Student: Which surface does this minibinder cover? The target is a bacterial DUF2267 domain-containing protein.

Target sequence: MTKDEFLARVEKAGALPSRTEAERRAKAVVSALARMLPDSESRRHFAAQLPGFLKAHLLAERPRHLKMTGDAFLQHIGRALDAHAPEAQRTLRAVYGVLRQAVPGGAADFEAHVPKHIAALLGR

Starting binder, 63 residues: SLKELLKKIEKDDDALAAFLQFVNERNGDYPGYAAELYEDYEDGKASDEFVSELEAFEEYISQ

Predicted structure:
Amino acid sequence: MTKDEFLARVEKAGALPSRTEAERRAKAVVSALARMLPDSESRRHFAAQLPGFLKAHLLAERPRHLKMTGDAFLQHIGRALDAHAPEAQRTLRAVYGVLRQAVPGGAADFEAHVPKHIAALLGR
Amino acid sequence: SLKELLKKIEKDDDALAAFLQFVNERNGDYPGYAAELYEDYEDGKASDEFVSELEAFEEYISQ
Repeated sequence: MTKDEFLARVEKAGALPSRTEAERRAKAVVSALARMLPDSESRRHFAAQLPGFLKAHLLAERPRHLKMTGDAFLQHIGRALDAHAPEAQRTLRAVYGVLRQAVPGGAADFEAHVPKHIAALLGR
Repeated sequence: SLKELLKKIEKDDDALAAFLQFVNERNGDYPGYAAELYEDYEDGKASDEFVSELEAFEEYISQ
């Protein structure tokens, strides 16, 4: 999947106002997901499967295996997106939904490494 | 040398991750800063800030 196709799908799925906003939001979501990973091996494995324009945004974050409630996680995403929790969740599901389409094996592996209450917020 | 370090960063994702994390930890305020500096470098637009951070990282890893 090309960068242009990825962002077009994110823009449509999230009902976003522009391609520029789709890109900004995709980068913010990926950075937030990086913090949920348990270690550098899981981060490296996931980064290797990402579209290239998202790879540096994942790699720049330390894996922290953050212990957050679902609400705290959505507030964290919302701060990065300048959005309230419902819009934050809609955007998270839009970006992650397109990631599942682009890299389904990597997405399944990521979901196995995060707490179940966070994985539930990714949609499906 | 900076040349050798940059070549390693371009080839090795663990080296790239270490550099990006170093830059972000030094700068604190914007989580996308390091990644955007590197994207600009990859686009042929290396900034003075990028070179400065690369030099600081080389010094850091040599201690």

Tutor: It covers a mostly helical patch, where target Ala56, Leu59 and Ala60 lie among basic residues such as Lys27, Arg44 and Arg62. All structures and outcomes here are computed predictions, not assay measurements. Each design adds swaps to the current lead, initially the starting binder, and is compared with it.

Student: What does Glu25Gln + Ala35Phe do to binding?

Tutor: It greatly reduces predicted binding. Glu25, in binder helix 2, forms a salt bridge with target Arg62, while Ala35, in helix 3, rests against target Ala56 and His57. The variant has no reliable pose; lost charge or added bulk could be responsible.

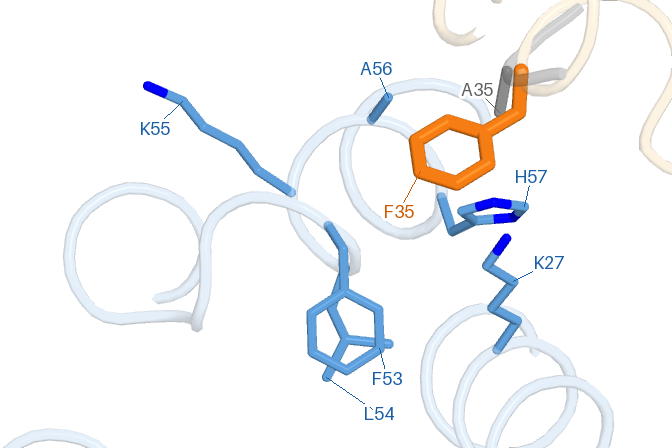
Ala35Phe is overlaid on the lead's pose near target Ala56 and His57, with the old side chain gray, the new orange and target residues blue. In every panel, a dashed line is a polar contact in that particular model; the text counts only contacts that most of the models share.

Student: Would you expect Gln21Lys to help?

Tutor: No, it should hinder binding in the model. Gln21, in binder helix 2, hydrogen-bonds to the target's Leu59 backbone and Arg62. The lysine variant cannot be placed confidently, perhaps because that arginine repels its positive charge.

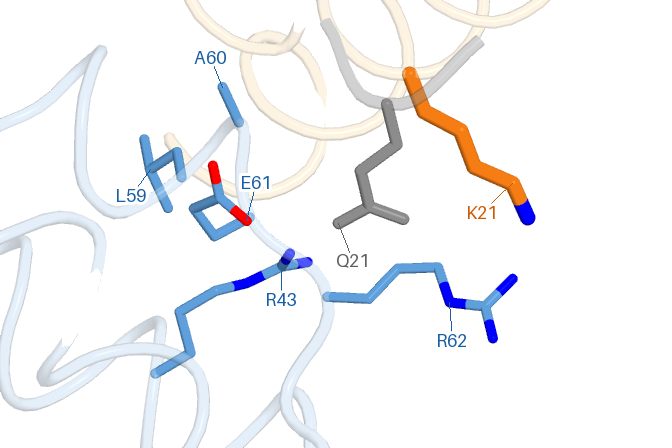
Gln21Lys is shown with target Leu59 and Arg62.

Student: Any penalty from Leu20Lys + Glu36Arg?

Tutor: Yes, a large predicted one. Leu20, in binder helix 2, nestles against target Ala56, Leu59 and Ala60; Glu36, in helix 3, only grazes target His57. No dependable pose emerges. Charge on that nonpolar patch is a plausible cause, though either swap could contribute.

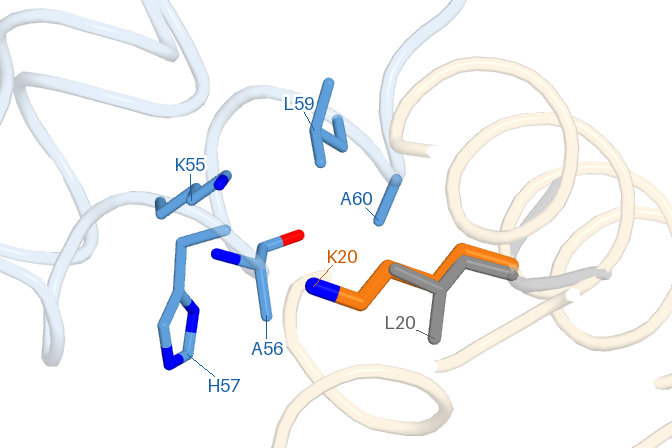
Leu20Lys is overlaid near target Ala56, Leu59 and Ala60.

Student: Should I worry about Leu20Arg + Gln21Arg?

Tutor: Yes, binding is predicted to worsen sharply. The binder trades leucine's nonpolar contacts and glutamine's hydrogen bonds for an uncertain placement. Two positive charges probably sit poorly near target Leu59 and Arg62.

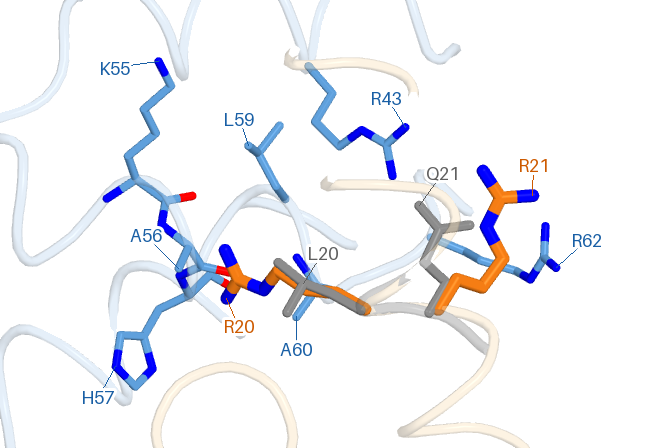
Leu20Arg + Gln21Arg is overlaid near target Leu59, Ala60 and Arg62.

Student: Sum up the effect of Gln21His + Pro31Val.

Tutor: Enhanced predicted binding, making this the current lead. His21 keeps the hydrogen bond to the target's Leu59 backbone and lies against its Ala60 and Arg62. In a binder loop, Pro31 only brushes target Glu61, whereas valine contacts both it and Ala60. Either swap may improve the fit.

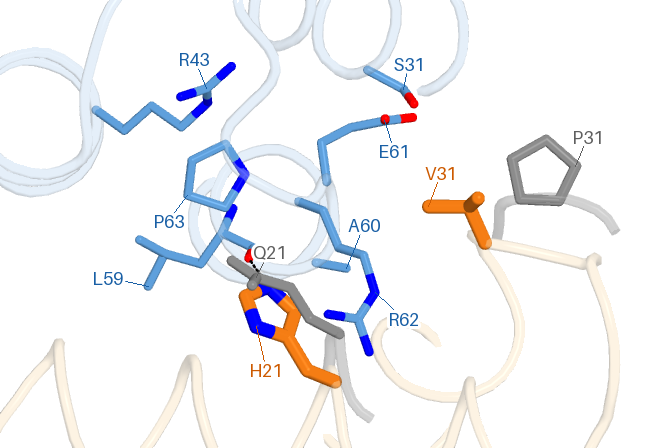
Gln21His + Pro31Val is shown with target Leu59, Ala60, Glu61 and Arg62.

Student: Is Glu39Asn likely to help engagement?

Tutor: Yes, it is expected to help greatly, and it joins the current lead. Glu39, in binder helix 3, pairs with target Lys3 and Lys27 and hydrogen-bonds to His57, but sits near the target's negative Glu23. Asparagine instead hydrogen-bonds to the target's Phe53 backbone. Binder Glu36 takes over Lys27 and His57, and binder His21 gains a bond to target Arg43, although binder Val31 loosens from target Glu61. Less repulsion and the new bonds probably outweigh the losses.

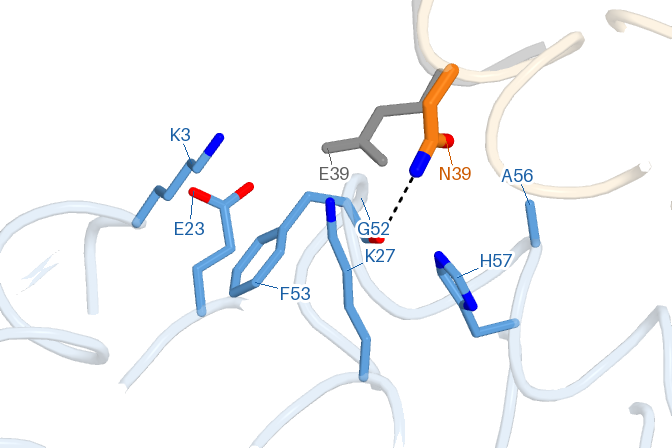
Glu39Asn is shown with target Glu23, Lys27, Phe53 and His57.

Student: Does Asp13Trp + Gly32Tyr carry a cost?

Tutor: Yes, a heavy predicted cost. Asp13, in binder helix 2, pairs with target Lys55 and touches Leu59; binder loop residue Gly32 skims target His57. Two large rings may be hard to accommodate, but there is no trustworthy pose to check.

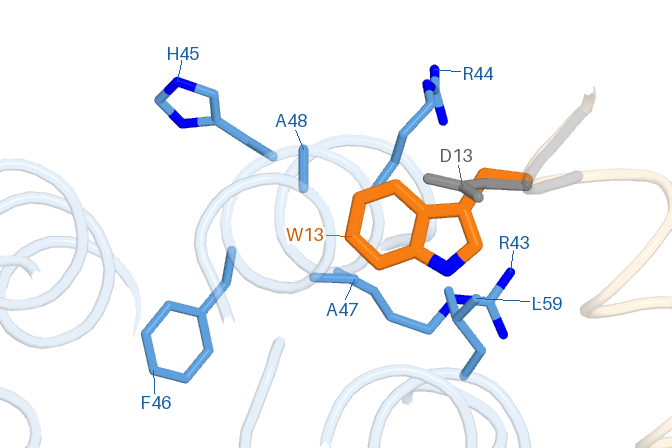
Asp13Trp is overlaid near target Arg44, Ala47, Ala48 and Leu59.

Student: Could Ala35Asn wreck binding?

Tutor: Yes, predicted binding falls steeply. Alanine's methyl group fits against target Ala56 and His57, and the larger, polar asparagine leaves the pose unresolved. This lone swap suggests a tight space suited to a small side chain.

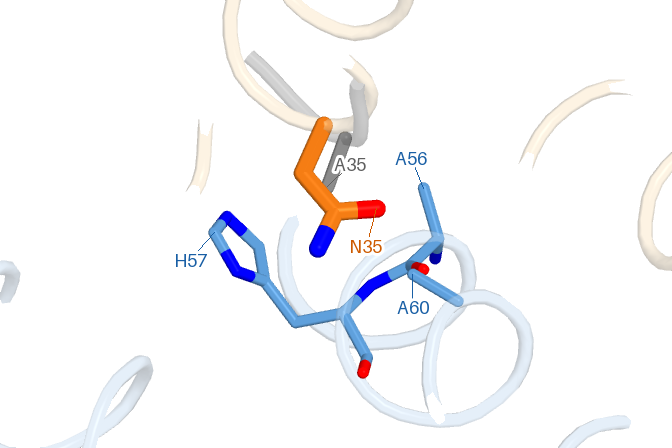
Ala35Asn is overlaid near target Ala56 and His57.

Student: What is the consequence of Lys8Arg + Asp13Met?

Tutor: Better predicted binding, so both enter the current lead. Met13 gives up the salt bridge to target Lys55 and spreads across target Arg44, Ala47, Ala48 and Leu59. Position 8, in binder helix 1, makes no lasting target contact with either side chain. Methionine's flexible, nonpolar chain is the likelier explanation, though its effect is not isolated.

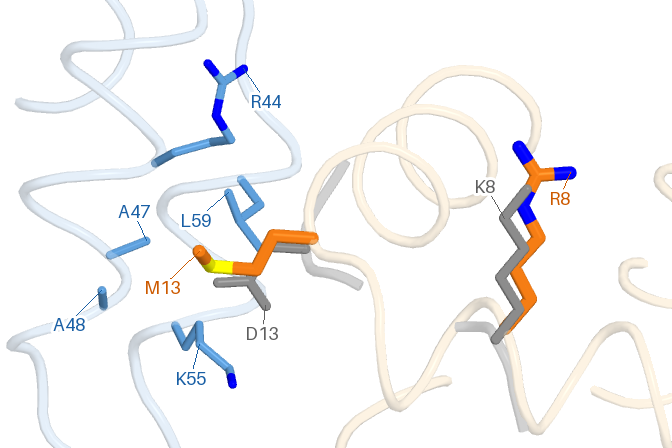
Lys8Arg + Asp13Met is shown with target Arg44, Ala47, Ala48 and Leu59.

Student: Would Met13Asp + Leu16Tyr help?

Tutor: No, it is expected to hinder binding badly. It removes methionine's broad contact and enlarges Leu16, which leans on target Leu59 from binder helix 2. No clear pose remains. Earlier leads tolerate Asp13, so crowding by tyrosine may contribute.

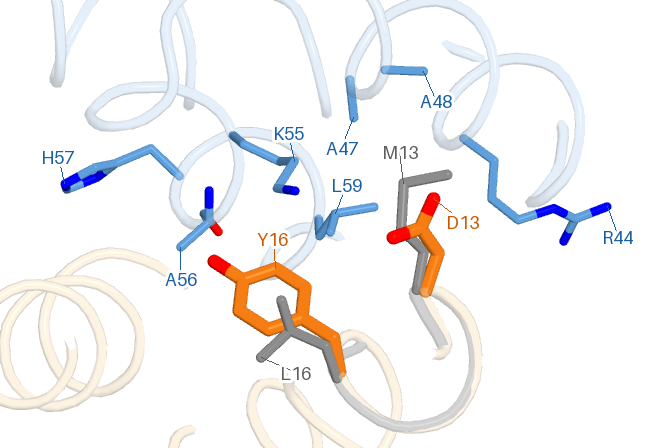
Met13Asp + Leu16Tyr is overlaid near target Ala48, Lys55 and Leu59.

Student: Any binding penalty from Asp14Gln + His21Tyr?

Tutor: Yes, a severe one in the model. Asp14, in binder helix 2, forms a salt bridge with target Arg44 that neutral glutamine cannot make. Tyrosine may also be too long to copy histidine's bonds to the target's Leu59 backbone and Arg62. The variant's own contacts are uncertain.

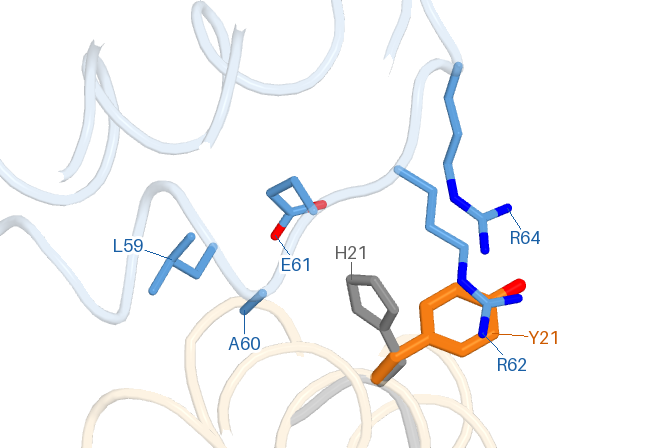
His21Tyr is overlaid near target Leu59, Ala60 and Arg62.

Student: Should Val31Pro concern me?

Tutor: No, it seems to leave predicted binding alone, and the current lead keeps valine. By now Val31 only brushes target Ser31, Arg35 and Glu61, and proline makes no stable contact. Elsewhere, binder His21 gains a bond to target Arg43, and binder Asn39 settles against target Phe53. Position 31 appears to matter little in this setting.

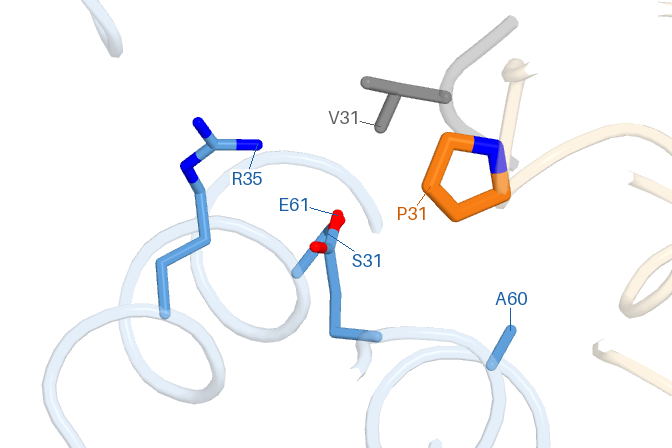
Val31Pro is shown with target Ser31, Arg35 and Glu61.

Student: How does Asp14Tyr + Tyr38Phe affect binding?

Tutor: Predicted binding is much reduced. The binder again loses the charge that pairs with target Arg44, and its placement becomes unreliable. Tyr38, in binder helix 3, scarcely reaches target Ala56, so I suspect position 14, without being able to separate the swaps.

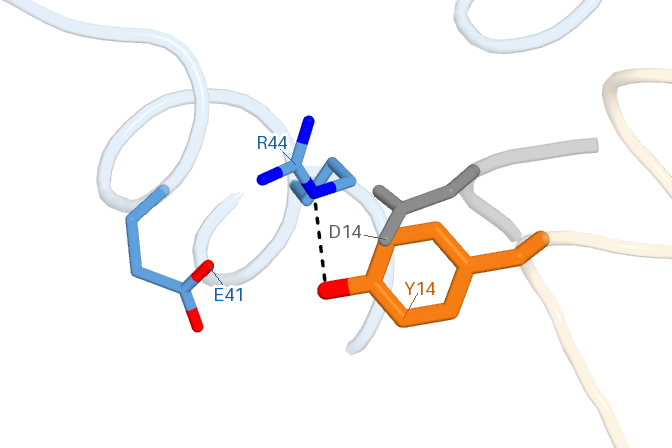
Asp14Tyr is shown with target Glu41 and Arg44.

Student: Do you expect Met13Arg to help?

Tutor: No, it strongly hinders modelled binding. Methionine covers target Ala47, Ala48 and Leu59 beside Arg44. Arginine yields no convincing pose, plausibly because it brings positive charge to a largely nonpolar spot next to another arginine.

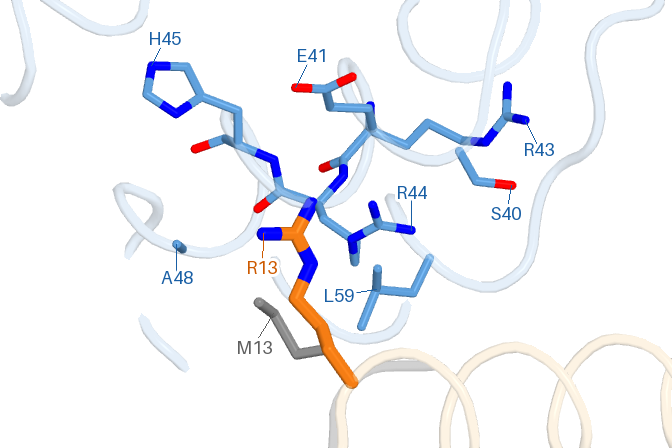
Met13Arg is overlaid near target Arg44, Ala48 and Leu59.

Student: Is there a price for His21Arg + Asn39Leu?

Tutor: Yes, a steep predicted one. Arg21 loses histidine's hydrogen bonds and approaches the like-charged target Arg43. Leu39 touches target Ala56, but its side chain cannot bond to the Phe53 backbone. Binder Glu36 also stops resting against target Lys27. Any of these could hurt.

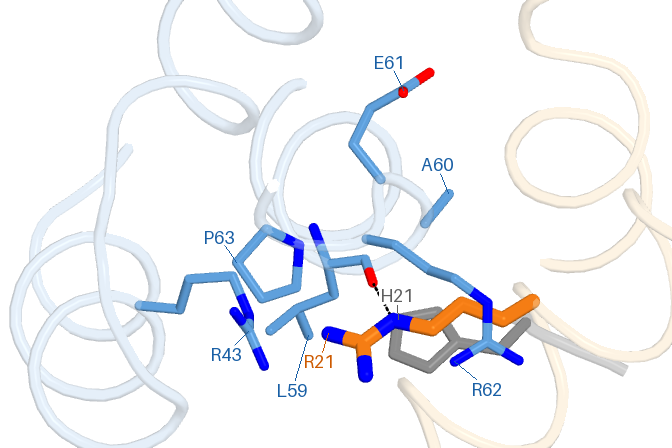
His21Arg is shown with target Arg43, Leu59 and Arg62.

Student: Is Met13Ile + Asn39Thr cause for worry?

Tutor: Yes, binding is predicted to be far worse. Ile13 reaches the same target residues as methionine, while Thr39 touches target Phe53 without the backbone hydrogen bond. New contacts, binder Glu25 against target Arg62 and binder Asp43 pairing with target Lys3, do not compensate. The missing bond is a reasonable suspect, though isoleucine's branched shape may matter too.

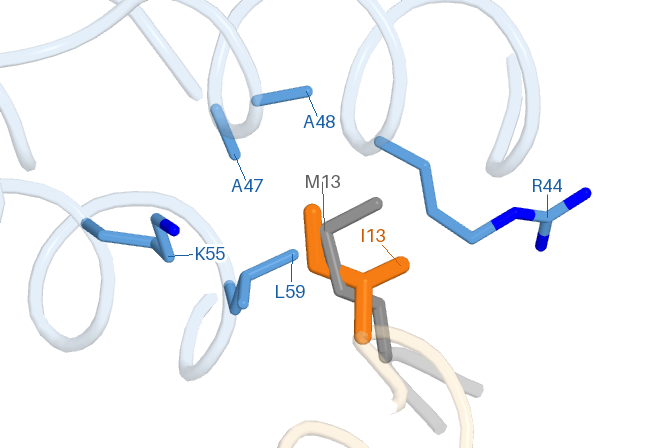
Met13Ile is shown with target Arg44, Ala47, Ala48 and Leu59.

Student: Summarise the effect of Leu20Val.

Tutor: Greatly reduced predicted binding. Leucine spans target Ala56, Leu59 and Ala60; the shorter valine reaches only Ala60. Binder Met13 also shifts from target Leu59 to Lys55. Although binder Ala17 and Val31 pick up target Leu59 and Ala60 respectively, this spot seems to need leucine's reach as well as its nonpolar character.

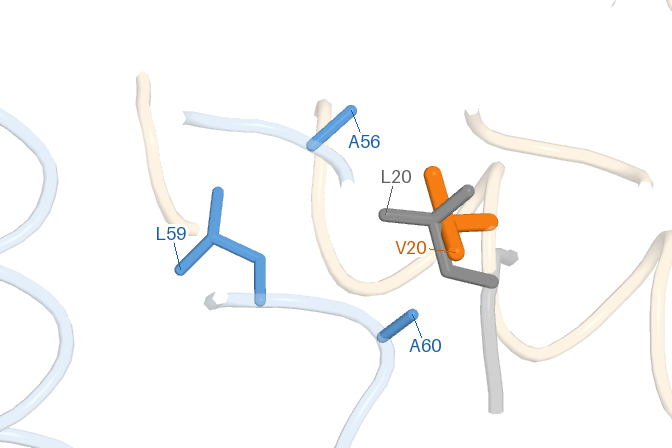
Leu20Val is shown with target Ala56, Leu59 and Ala60.

Student: Might Gly32Tyr + Tyr38Phe aid engagement?

Tutor: No, it is expected to impair it severely. Gly32 only skims target His57 and Glu61, as Tyr38 does target Ala56, and the variant has no settled pose. Such light contacts don't explain the drop; perhaps the binder's loop needs glycine's small size or flexibility.

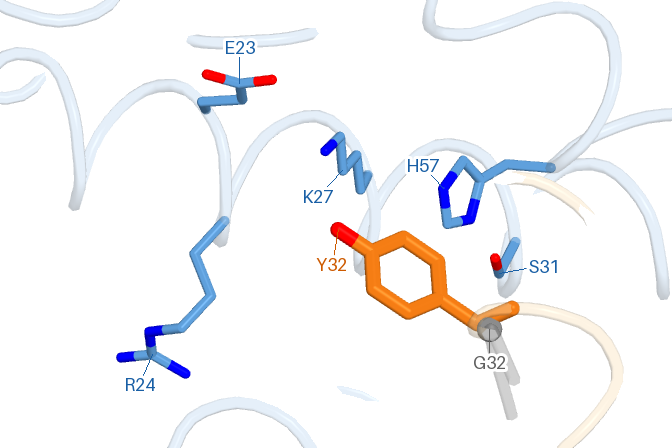
Gly32Tyr is overlaid near target Lys27, Ser31 and His57.

Student: Any penalty with Asp29Trp + Ala35Leu?

Tutor: Yes, a large computed penalty. Binder loop residue Asp29 loses the charge that pairs with target Arg64, and leucine may crowd target Ala56 and His57, where alanine fits. With the pose in doubt, either could be the cause.

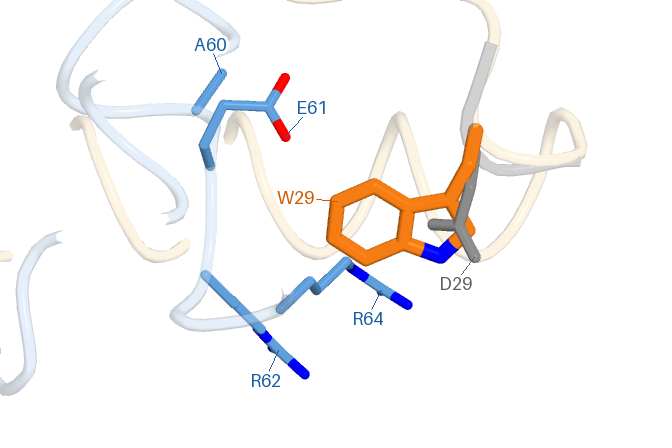
Asp29Trp is overlaid near target Arg62 and Arg64.

Student: Which design comes out best overall?

Tutor: The one carrying Lys8Arg + Asp13Met + Gln21His + Pro31Val + Glu39Asn. It is predicted to bind far better than the starting binder, with a confidently modelled interface.

Its sequence: SLKELLKRIEKDMDALAAFLHFVNERNGDYVGYAAELYNDYEDGKASDEFVSELEAFEEYISQ

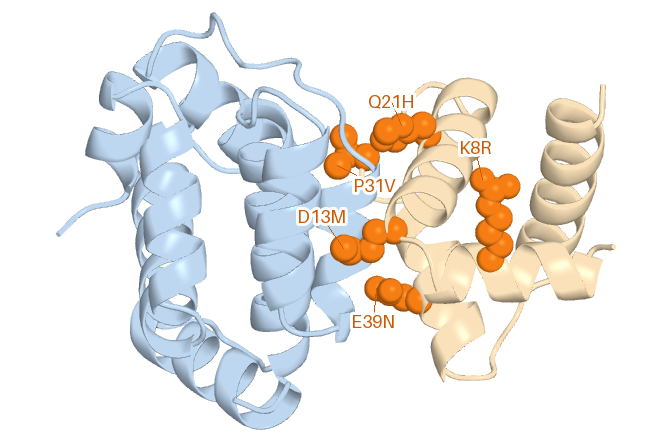
The final complex shows the target in pale blue and the binder in pale orange, with side chains that differ from the start as orange spheres.

Student: So what does this target want from a binder?

Tutor: The predictions favor a nonpolar centre around target Leu59, made of binder Met13, Leu16 and the full length of Leu20, with a small Ala35 against target Ala56 and His57. Beside it, they favor polar side chains that hydrogen-bond to the target's backbone: His21 to Leu59, and Asn39 to Phe53. Around the rim, acidic binder residues Asp14, Glu25, Asp29 and Glu36 pair with target Arg44, Arg62, Arg64 and Lys27 respectively.

They argue against positive charge at binder positions 13, 20 and 21, a shorter side chain at 20, larger ones at 35, and glutamate at 39 near target Glu23. Removing rim acids or putting tyrosine at 16 or 32 also looks risky, though that evidence comes only from paired swaps. Binder position 31 accepts valine or proline about equally.